The target is the Death-on-curing protein from Allobranchiibius.

Target sequence: MNDDEPTEFLTLEDILAVGKAYLGRRPQVRDYGILEAAAGRPRAVVFGEPVYPDIHFKAGALLHSLVKGHALVDGNKRLGLGALRLFYALNGFTVIADDDQKFELVMDVAEGRLVAVEDIAARLEKFARHS

Starting minibinder sequence: MSPIEFLAEAAKKSKSPILRKLLAKYLFKLEKIDGEKARKFLKKYGNKLAKVKDEEKIKEIEKEMDKEFDELFGK

Here is the predicted structure of the unmutated complex.
């Protein structure tokens, strides 16, 4: 069963690669520590339990950290979307949302209209399909 | 059907940093491209890359893939 496989998490190298692809140039990084933290957040465990229990919660944590973390000089929103797509692709999901839906999601996160990872995950569940 | 999943499966299986970079590149390149040509393209190269673990061979296939991409979808 595909759902029994371990989650594939993005590394710093993955985030930099997707940033390069989506920005068309090497990302101008202000703080690599923020990128490392974003990569690590989805796998967080407290008292032996995942903080982000399913794939959409994990994707939401990743997106929130990259969009709000301000790790890059420019392009944090595009980095977040690219990383989201890569994360889902590695885990057997396809983003089916159209461009307006993706843009609205990222703007809602960036501008603070979506804050809780739970609320981001709920929207992502509508945007992604298991392949 | 999601054509990109052929490439994603190869990258996931190999855990190769080079394949993950290639996946990231083609996720972008094919974001707005749909249809039978894209499906055939991704199936062909996903299958080829799934059989290969040698980094130099992967780079050779990437060069071939980039050339074919430009031929099929270039302006």
């Amino acid at each position: 069963m595909n759902d029994d496989e371990p989650t594939e998490f993005l590394t710093l190298e993955d985030i930099l690669a997707v940033g390069k692809a989506y920005l068309g140039r090497r990302p101008q990084v202000r703080d690599y520590g923020i990128l490392e933290a974003a990569a690590g957040r989805p796998r967080a465990v407290v008292f032996g339990e995942p903080v982000y229990p399913d794939i959409h919660f994990k994707a939401g944590a990743l997106l929130h950290s990259l969009v709000k973390g301000h790790a890059l000089v420019d392009g944090n929103k595009r980095l977040g979307l690219g990383a989201l797509r890569l994360f889902y692709a590695l885990n057997g999901f396809t983003v089916i949302a159209d461009d307006d839906q993706k843009f609205e999601l990222v703007m809602d996160v960036a501008e603070g209209r979506l804050v809780a990872v739970e609320d981001i995950a709920a929207r992502l569940e509508k945007f992604a399909r298991h392949s | 059907m999601s054509p990109i999943e052929f490439l994603a499966e190869a990258a996931k299986k190999s855990k190769s940093p080079i394949l993950r970079k290639l996946l990231a590149k083609y996720l972008f390149k094919l974001e707005k491209i749909d249809g039978e040509k894209a499906r055939k393209f991704l199936k062909k190269y996903g299958n080829k890359l799934a059989k290969v673990k040698d980094e130099e061979k992967i780079k050779e296939i990437e060069k071939e893939m980039d050339k074919e991409f430009d031929e099929l979808f270039g302006k």

All structures here are computer-generated, and the effects on binding are predicted from them rather than measured.

Problem: In the computational model, does K15L+K32R tighten or loosen the complex with the target?

Solution: It loosens the modelled complex, so the starting design stays. The binder's loop residue Lys15 forms a salt bridge with target Glu8, whereas uncharged Leu15 finds no lasting partner. Arg32 preserves the binder's bridge to target Asp99, which makes K15L the likelier cause.

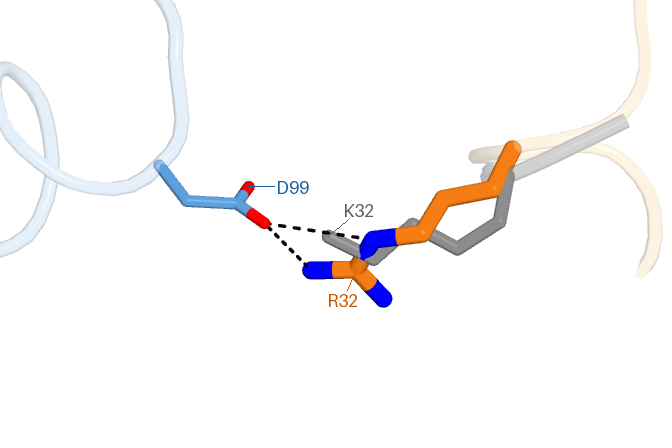
K32R beside target Asp99, with the old side chain in gray, the new one in orange and the target residue in blue. Here and below, any dashes link polar atoms that lie close in one sampled model; some don't hold up in repeat predictions, and the text doesn't count them.

Problem: Would ordering K12M+K32Y give me a better binder than I have now?

Solution: No, it is predicted to be a far worse binder. Binder Lys12 and Lys32 pair with target Glu5 and Asp99, respectively. With both positive charges gone, the binder cannot be placed reliably, perhaps because these attractions help to orient it.

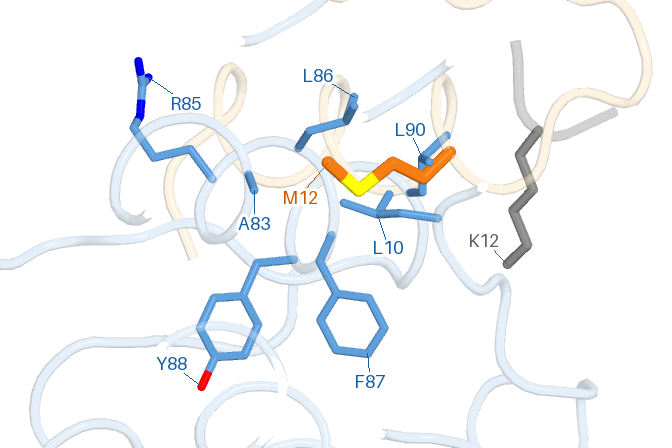
K12M laid onto the earlier design's pose, with target residues including Leu10, Leu86 and Leu90.

Problem: What's the likely effect of E9R+F28A?

Solution: A gain in binding is predicted, and this becomes the best design so far. Binder position 9 has no stable target contact before or after. In helix 2, Ala28 rests against target Ala21 and Tyr22 as Phe28 does, while binder Glu31 gains a hydrogen bond to Tyr22. Removing the ring may ease the fit, but neither mutation is tested alone.

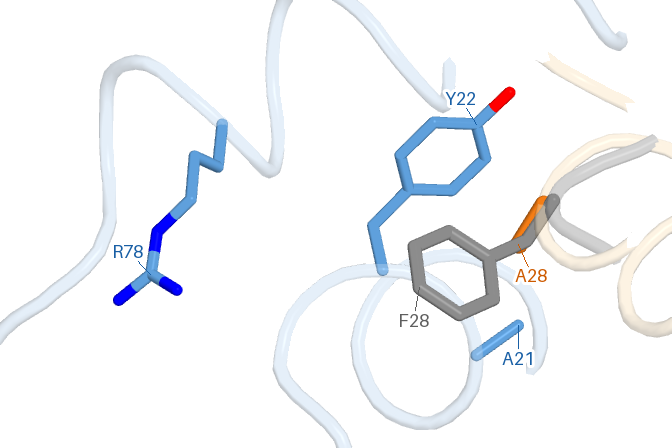
F28A with target Ala21, Tyr22 and Arg78.

Problem: Does adding S2D+K21A confer improved recognition of the target?

Solution: Yes, predicted recognition improves, and both mutations join the best design so far. Binder Asp2 hydrogen-bonds to target Thr94 just as Ser2 does, and shortening binder Lys21 leaves it only grazing target Ala17. Binder Ala24 trades target Ala17 for Leu86, while the binder loses a backbone hydrogen bond to target Arg85 and some packing against Tyr22. These contacts do not clearly explain the gain.

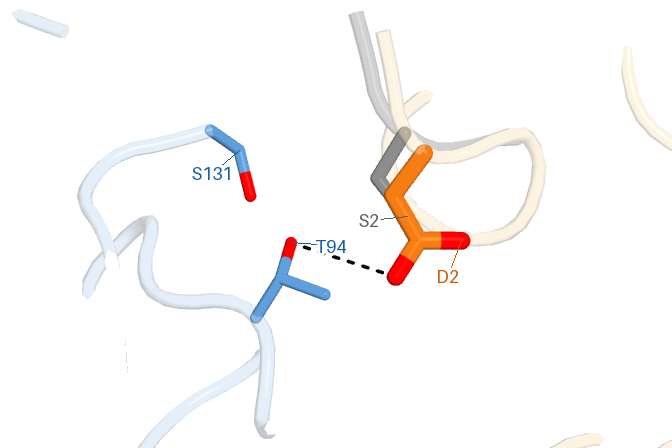
S2D with target Thr94 and Ser131.

Problem: Explain whether the A8E+P17E variant gains or loses affinity for the target compared with the best design so far.

Solution: It loses much of its predicted affinity and is dropped. In binder helix 1, Glu8 puts a charge against nonpolar target Ala89, where alanine sat. In helix 2, Glu17 inherits proline's contact with target Glu13, bringing like charges together. Either mismatch could hurt, and binder Asp2 also loses its hydrogen bond to target Thr94.

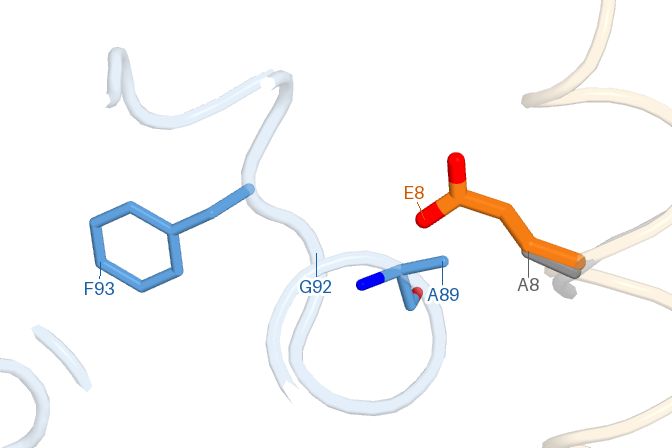
A8E with target Ala89, Gly92 and Phe93.

Problem: In the computational model, does L23I+K32L tighten or loosen the complex?

Solution: It loosens the modelled complex greatly, so neither mutation is kept. Binder Leu23 lies against target Leu86 and Leu90, but isoleucine, which branches nearer the backbone, reaches only Leu86. Binder Leu32 cannot replace the salt bridge to target Asp99. Poorer packing and lost charge pairing may both contribute.

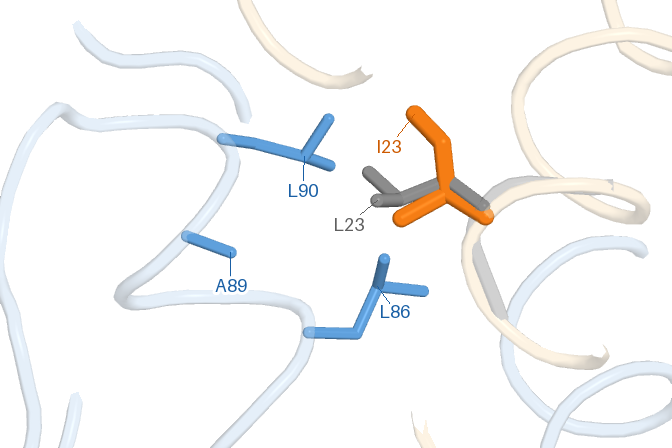
L23I with target Leu86, Ala89 and Leu90.

Problem: Would ordering D2N+A28G give me a better binder?

Solution: No, a much worse one is predicted. Binder Asn2 lets go of target Thr94. Without alanine's methyl group, binder Gly28 leaves target Ala21 and only brushes Tyr22. Glycine may also destabilize helix 2, whose Ala24 and Leu27 both lose some packing.

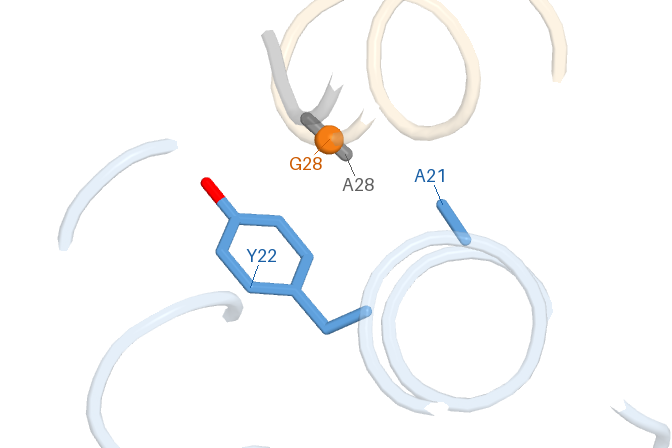
A28G with target Ala21 and Tyr22.

Problem: What's the likely effect of A24R+E31Q?

Solution: A large loss in binding is expected, and the design is set aside. Binder Ala24 fits against hydrophobic target Val18 and Leu86. Arg24 instead reaches target Glu8, Asp14, Phe9 and Leu90, previously the partners of binder Arg20, in a different pose. This suggests that arginine cannot fit the alanine's site. Neutral Gln31 also gives up the binder's salt bridges to target Arg85 and Lys102, though it hydrogen-bonds to Tyr22.

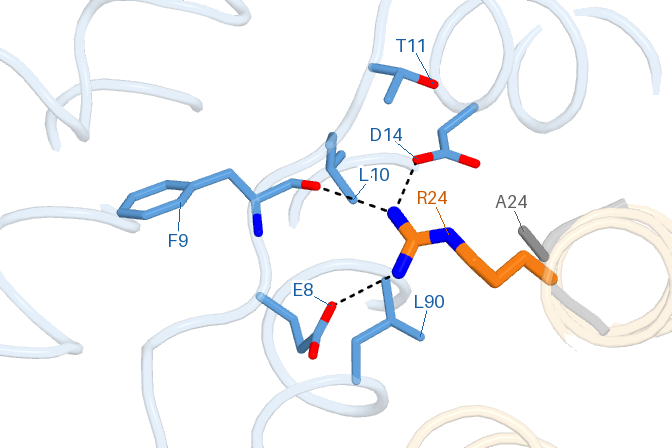
A24R, with the old binder laid onto the new pose, near target Glu8, Phe9, Asp14 and Leu90.

Problem: Does R20A+L27K confer improved recognition of the target?

Solution: No, predicted recognition worsens sharply, and no trustworthy arrangement of the complex emerges. Binder Arg20 forms salt bridges with target Glu8 and Asp14, hydrogen-bonds to the Phe9 backbone and leans on Leu90. Alanine cannot supply that network. Binder Lys27 also brings charge to where leucine covers target Arg85, Leu86 and Ala89. Either change could be responsible.

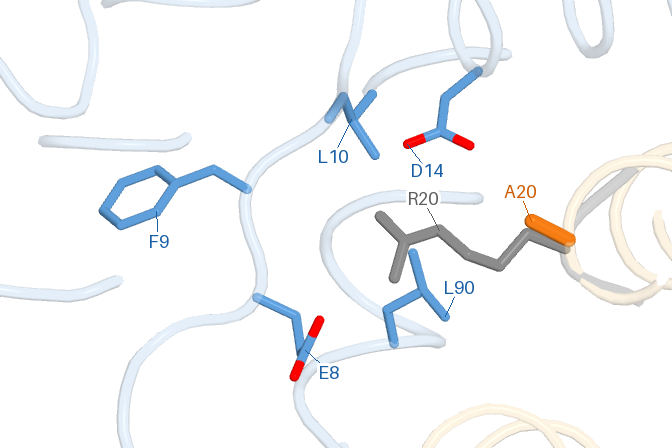
R20A laid onto the earlier design's pose, with target Glu8, Phe9, Leu10, Asp14 and Leu90.

Problem: Explain whether L27F+E31F gains or loses affinity compared with the best design so far.

Solution: Its computed affinity falls steeply, so it is not kept. Binder Phe27 leaves target Leu86 and Ala89 for Tyr22 and Gly82, while still touching Arg85. Binder Phe31 also meets Tyr22, in place of the salt bridges to target Arg85 and Lys102. The pose shifts, and the new aromatic packing apparently cannot repay what is lost.

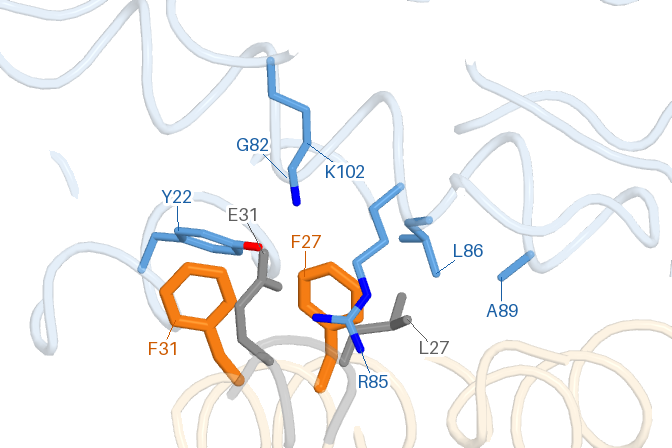
L27F+E31F with target Tyr22, Gly82, Arg85, Leu86, Ala89 and Lys102.

Problem: In the computational model, does E5K+L23F tighten or loosen the complex?

Solution: It loosens the modelled complex and is discarded. The binder's Glu5 hydrogen-bonds to target Ser131, whereas Lys5 has no regular partner. Binder Phe23 keeps target Leu86 and Leu90 and adds Ala89, but binder Ala8, Arg20 and Ala24 lose packing on that patch. The ring may displace its neighbours, or the charge reversal may be to blame.

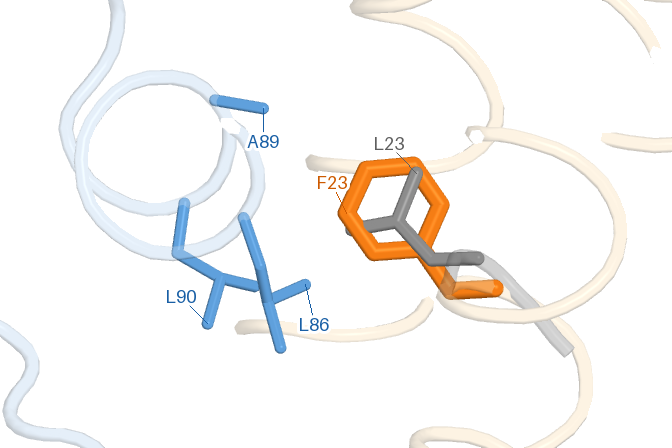
L23F with target Leu86, Ala89 and Leu90.

Problem: Would ordering K12Y+R20E give me a better binder than I have now?

Solution: No, the prediction is a far worse binder with no dependable placement. Binder Tyr12 cannot keep lysine's salt bridge to target Glu5, and binder Glu20 would face target Glu8 and Asp14 with a negative charge. Attraction to this acidic patch plausibly turns into repulsion.

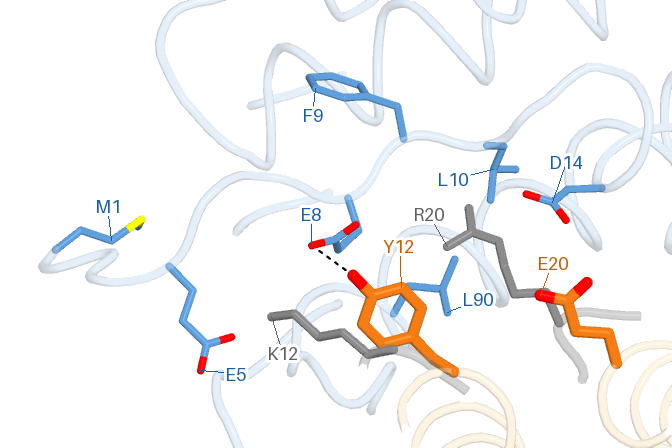
K12Y+R20E with target residues including Glu5, Glu8, Phe9 and Asp14.

Problem: What's the likely effect of A11F+E31A?

Solution: A large loss in binding is predicted, so neither mutation stays. Binder Ala11 scarcely reaches target Leu90, whereas Phe11 presses against it and Glu8. Binder Ala31 forfeits the salt bridges to target Arg85 and Lys102. Binder Asp2, Glu5 and Ala24 lose contacts too, suggesting that the ring may disturb the fit, though the mutations' effects cannot be separated here.

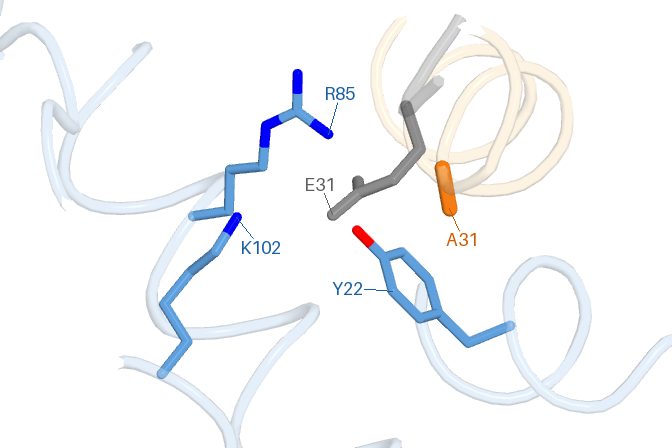
E31A with target Tyr22, Arg85 and Lys102.

Problem: Does E5A+L27F confer improved recognition of the target?

Solution: No, modelled recognition becomes much worse. Binder Ala5 loses the hydrogen bond to target Ser131. Binder Phe27 retains leucine's partners and adds target Tyr22, but binder Arg20 and Leu23 come off target Leu90, and binder Ala24 off target Leu86. The larger side chain may prop helix 2 away from the hydrophobic patch.

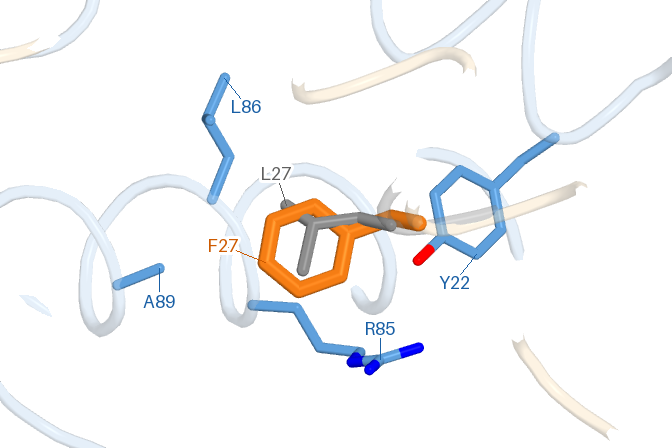
L27F with target Tyr22, Arg85, Leu86 and Ala89.

Problem: Explain whether L27V+A28M gains or loses affinity compared with the best design so far.

Solution: It loses a great deal of predicted affinity and is dropped. The binder's shorter Val27 no longer reaches target Ala89, while its longer Met28 adds target Val18 to Ala21 and Tyr22. Binder Ala24 loses target Leu86, and contacts near the binder's N-terminus rearrange. Redistributing bulk in this way seems to seat helix 2 less well.

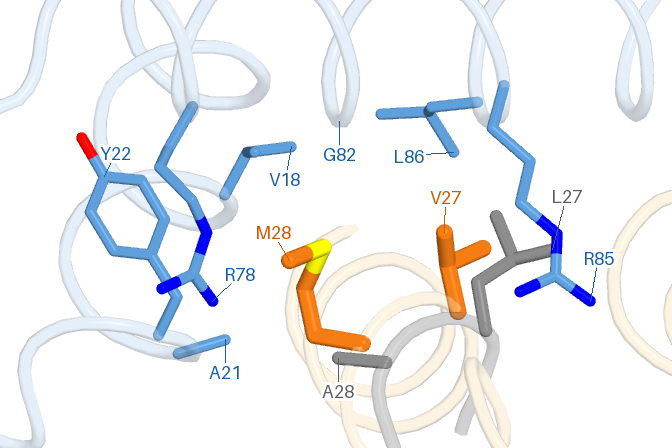
L27V+A28M with target residues including Val18, Ala21, Tyr22, Arg85 and Leu86.

Problem: In the computational model, does E5Q+L23M tighten or loosen the complex?

Solution: Neither; modelled binding is about the same, and the best design so far stands. Binder Gln5 hydrogen-bonds to the backbone of target Ala89 instead of to Ser131. Flexible binder Met23 covers target Leu86 and Leu90 and adds Ala89. Its neighbours lose the same packing as in E5K+L23F, so those losses alone do not explain that earlier setback.

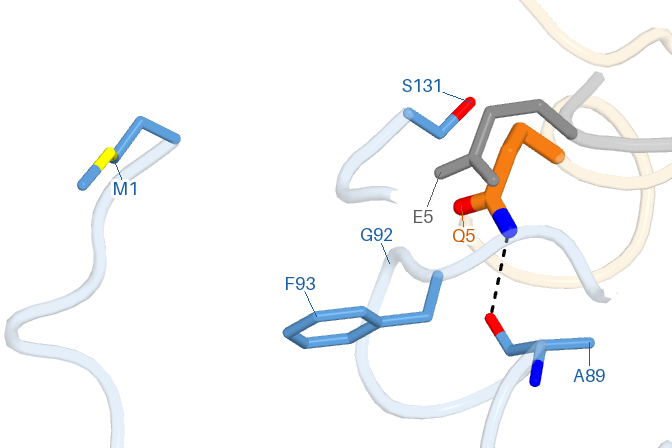
E5Q with target Met1, Ala89, Gly92, Phe93 and Ser131.

Problem: Would ordering A24K+K32R give me a better binder?

Solution: No, it is expected to bind far worse, and its position on the target is uncertain. Binder Arg32 can pair with target Asp99, as K15L+K32R shows. Suspicion therefore falls on binder Lys24, which would push a long, charged side chain into alanine's place against target Val18 and Leu86.

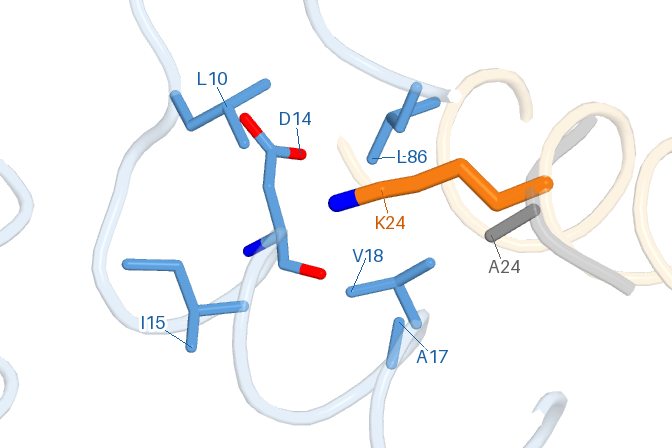
A24K laid onto the earlier design's pose, with target residues including Ala17, Val18 and Leu86.

Problem: What's the likely effect of K12E+A28L?

Solution: A large loss in binding is predicted, and the design is not kept. Binder Glu12 loses the salt bridge to target Glu5 and sits near the like charge of target Glu8. Binder Leu28 keeps target Tyr22 but loses Ala21. Repulsion is a plausible cause, possibly compounded by poorer packing.

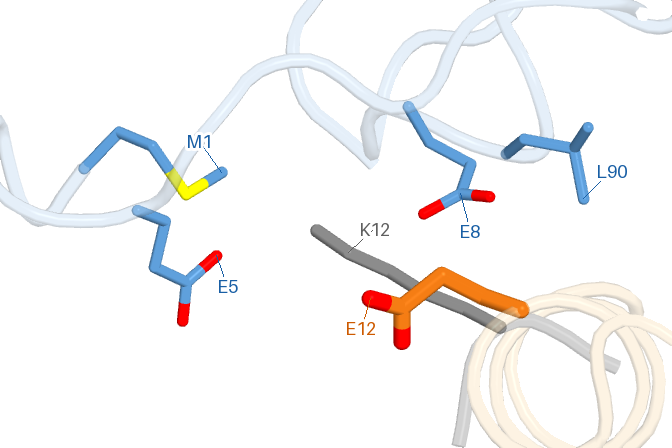
K12E with target Met1, Glu5, Glu8 and Leu90.

Problem: Does A28K+E31A confer improved recognition of the target?

Solution: No; predicted recognition is essentially unaffected, and the mutations are not adopted. Binder Lys28 keeps contact with target Ala21 and Tyr22, presumably through its hydrocarbon stem, so this position need not be small. Binder Ala31 again loses the salt bridges to target Arg85 and Lys102. Either they are dispensable, which would implicate the ring in A11F+E31A, or Lys28 compensates.

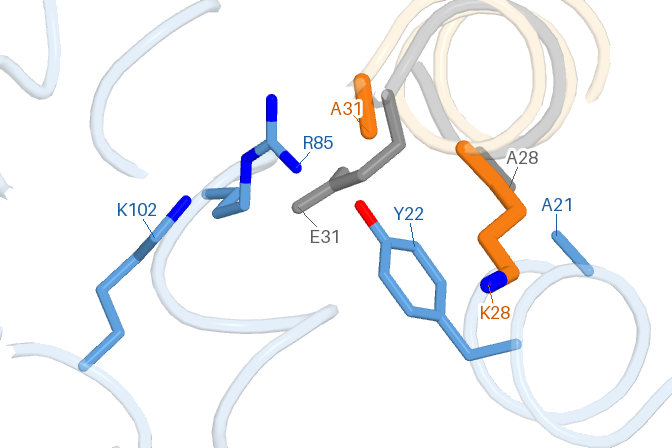
A28K+E31A with target Ala21, Tyr22, Arg85 and Lys102.

The best design overall carries S2D+E9R+K21A+F28A. It is predicted to bind far better than the starting design, and its interface is modelled with confidence.

Final sequence: MDPIEFLARAAKKSKSPILRALLAKYLAKLEKIDGEKARKFLKKYGNKLAKVKDEEKIKEIEKEMDKEFDELFGK

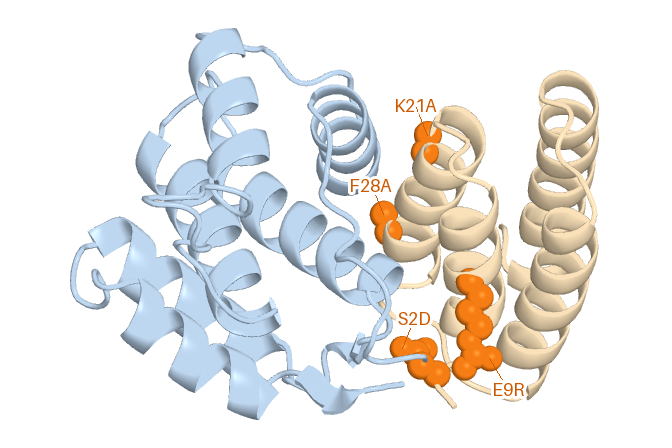
The final complex, with the target in pale blue, the binder in pale orange and the side chains changed by S2D+E9R+K21A+F28A as orange spheres.

Because the mutations come in pairs, the preferences at single positions are inferences. The predictions favor a binder whose helix 2 lays moderately sized nonpolar side chains on the target: Leu23 on target Leu86 and Leu90, Ala24 on target Val18 and Leu86, and Leu27 on target Arg85, Leu86 and Ala89. Methionine is tolerated at binder position 23. Alanine suits binder position 28, against target Ala21 and Tyr22, and lysine is tolerated there alongside E31A.

Around this core, the predictions favor positive binder residues facing the target's acids: Arg20 for Glu8 and Asp14, Lys12 for Glu5, and Lys32 for Asp99. They also favor hydrogen-bonding side chains near the binder's N-terminus, with Asp2 at target Thr94 and glutamate or glutamine at binder position 5. The need for binder Glu31 is less certain.

The binder changes to avoid, judging by these predictions, are acids at positions 8, 12, 17 and 20, long charged side chains at 24, isoleucine or phenylalanine at 23, and lysine, valine or phenylalanine at 27. Designs with phenylalanine at 11, or with glycine, leucine or methionine at 28, also fare poorly. Extra bulk that wins a local contact often comes with lost packing elsewhere on this target.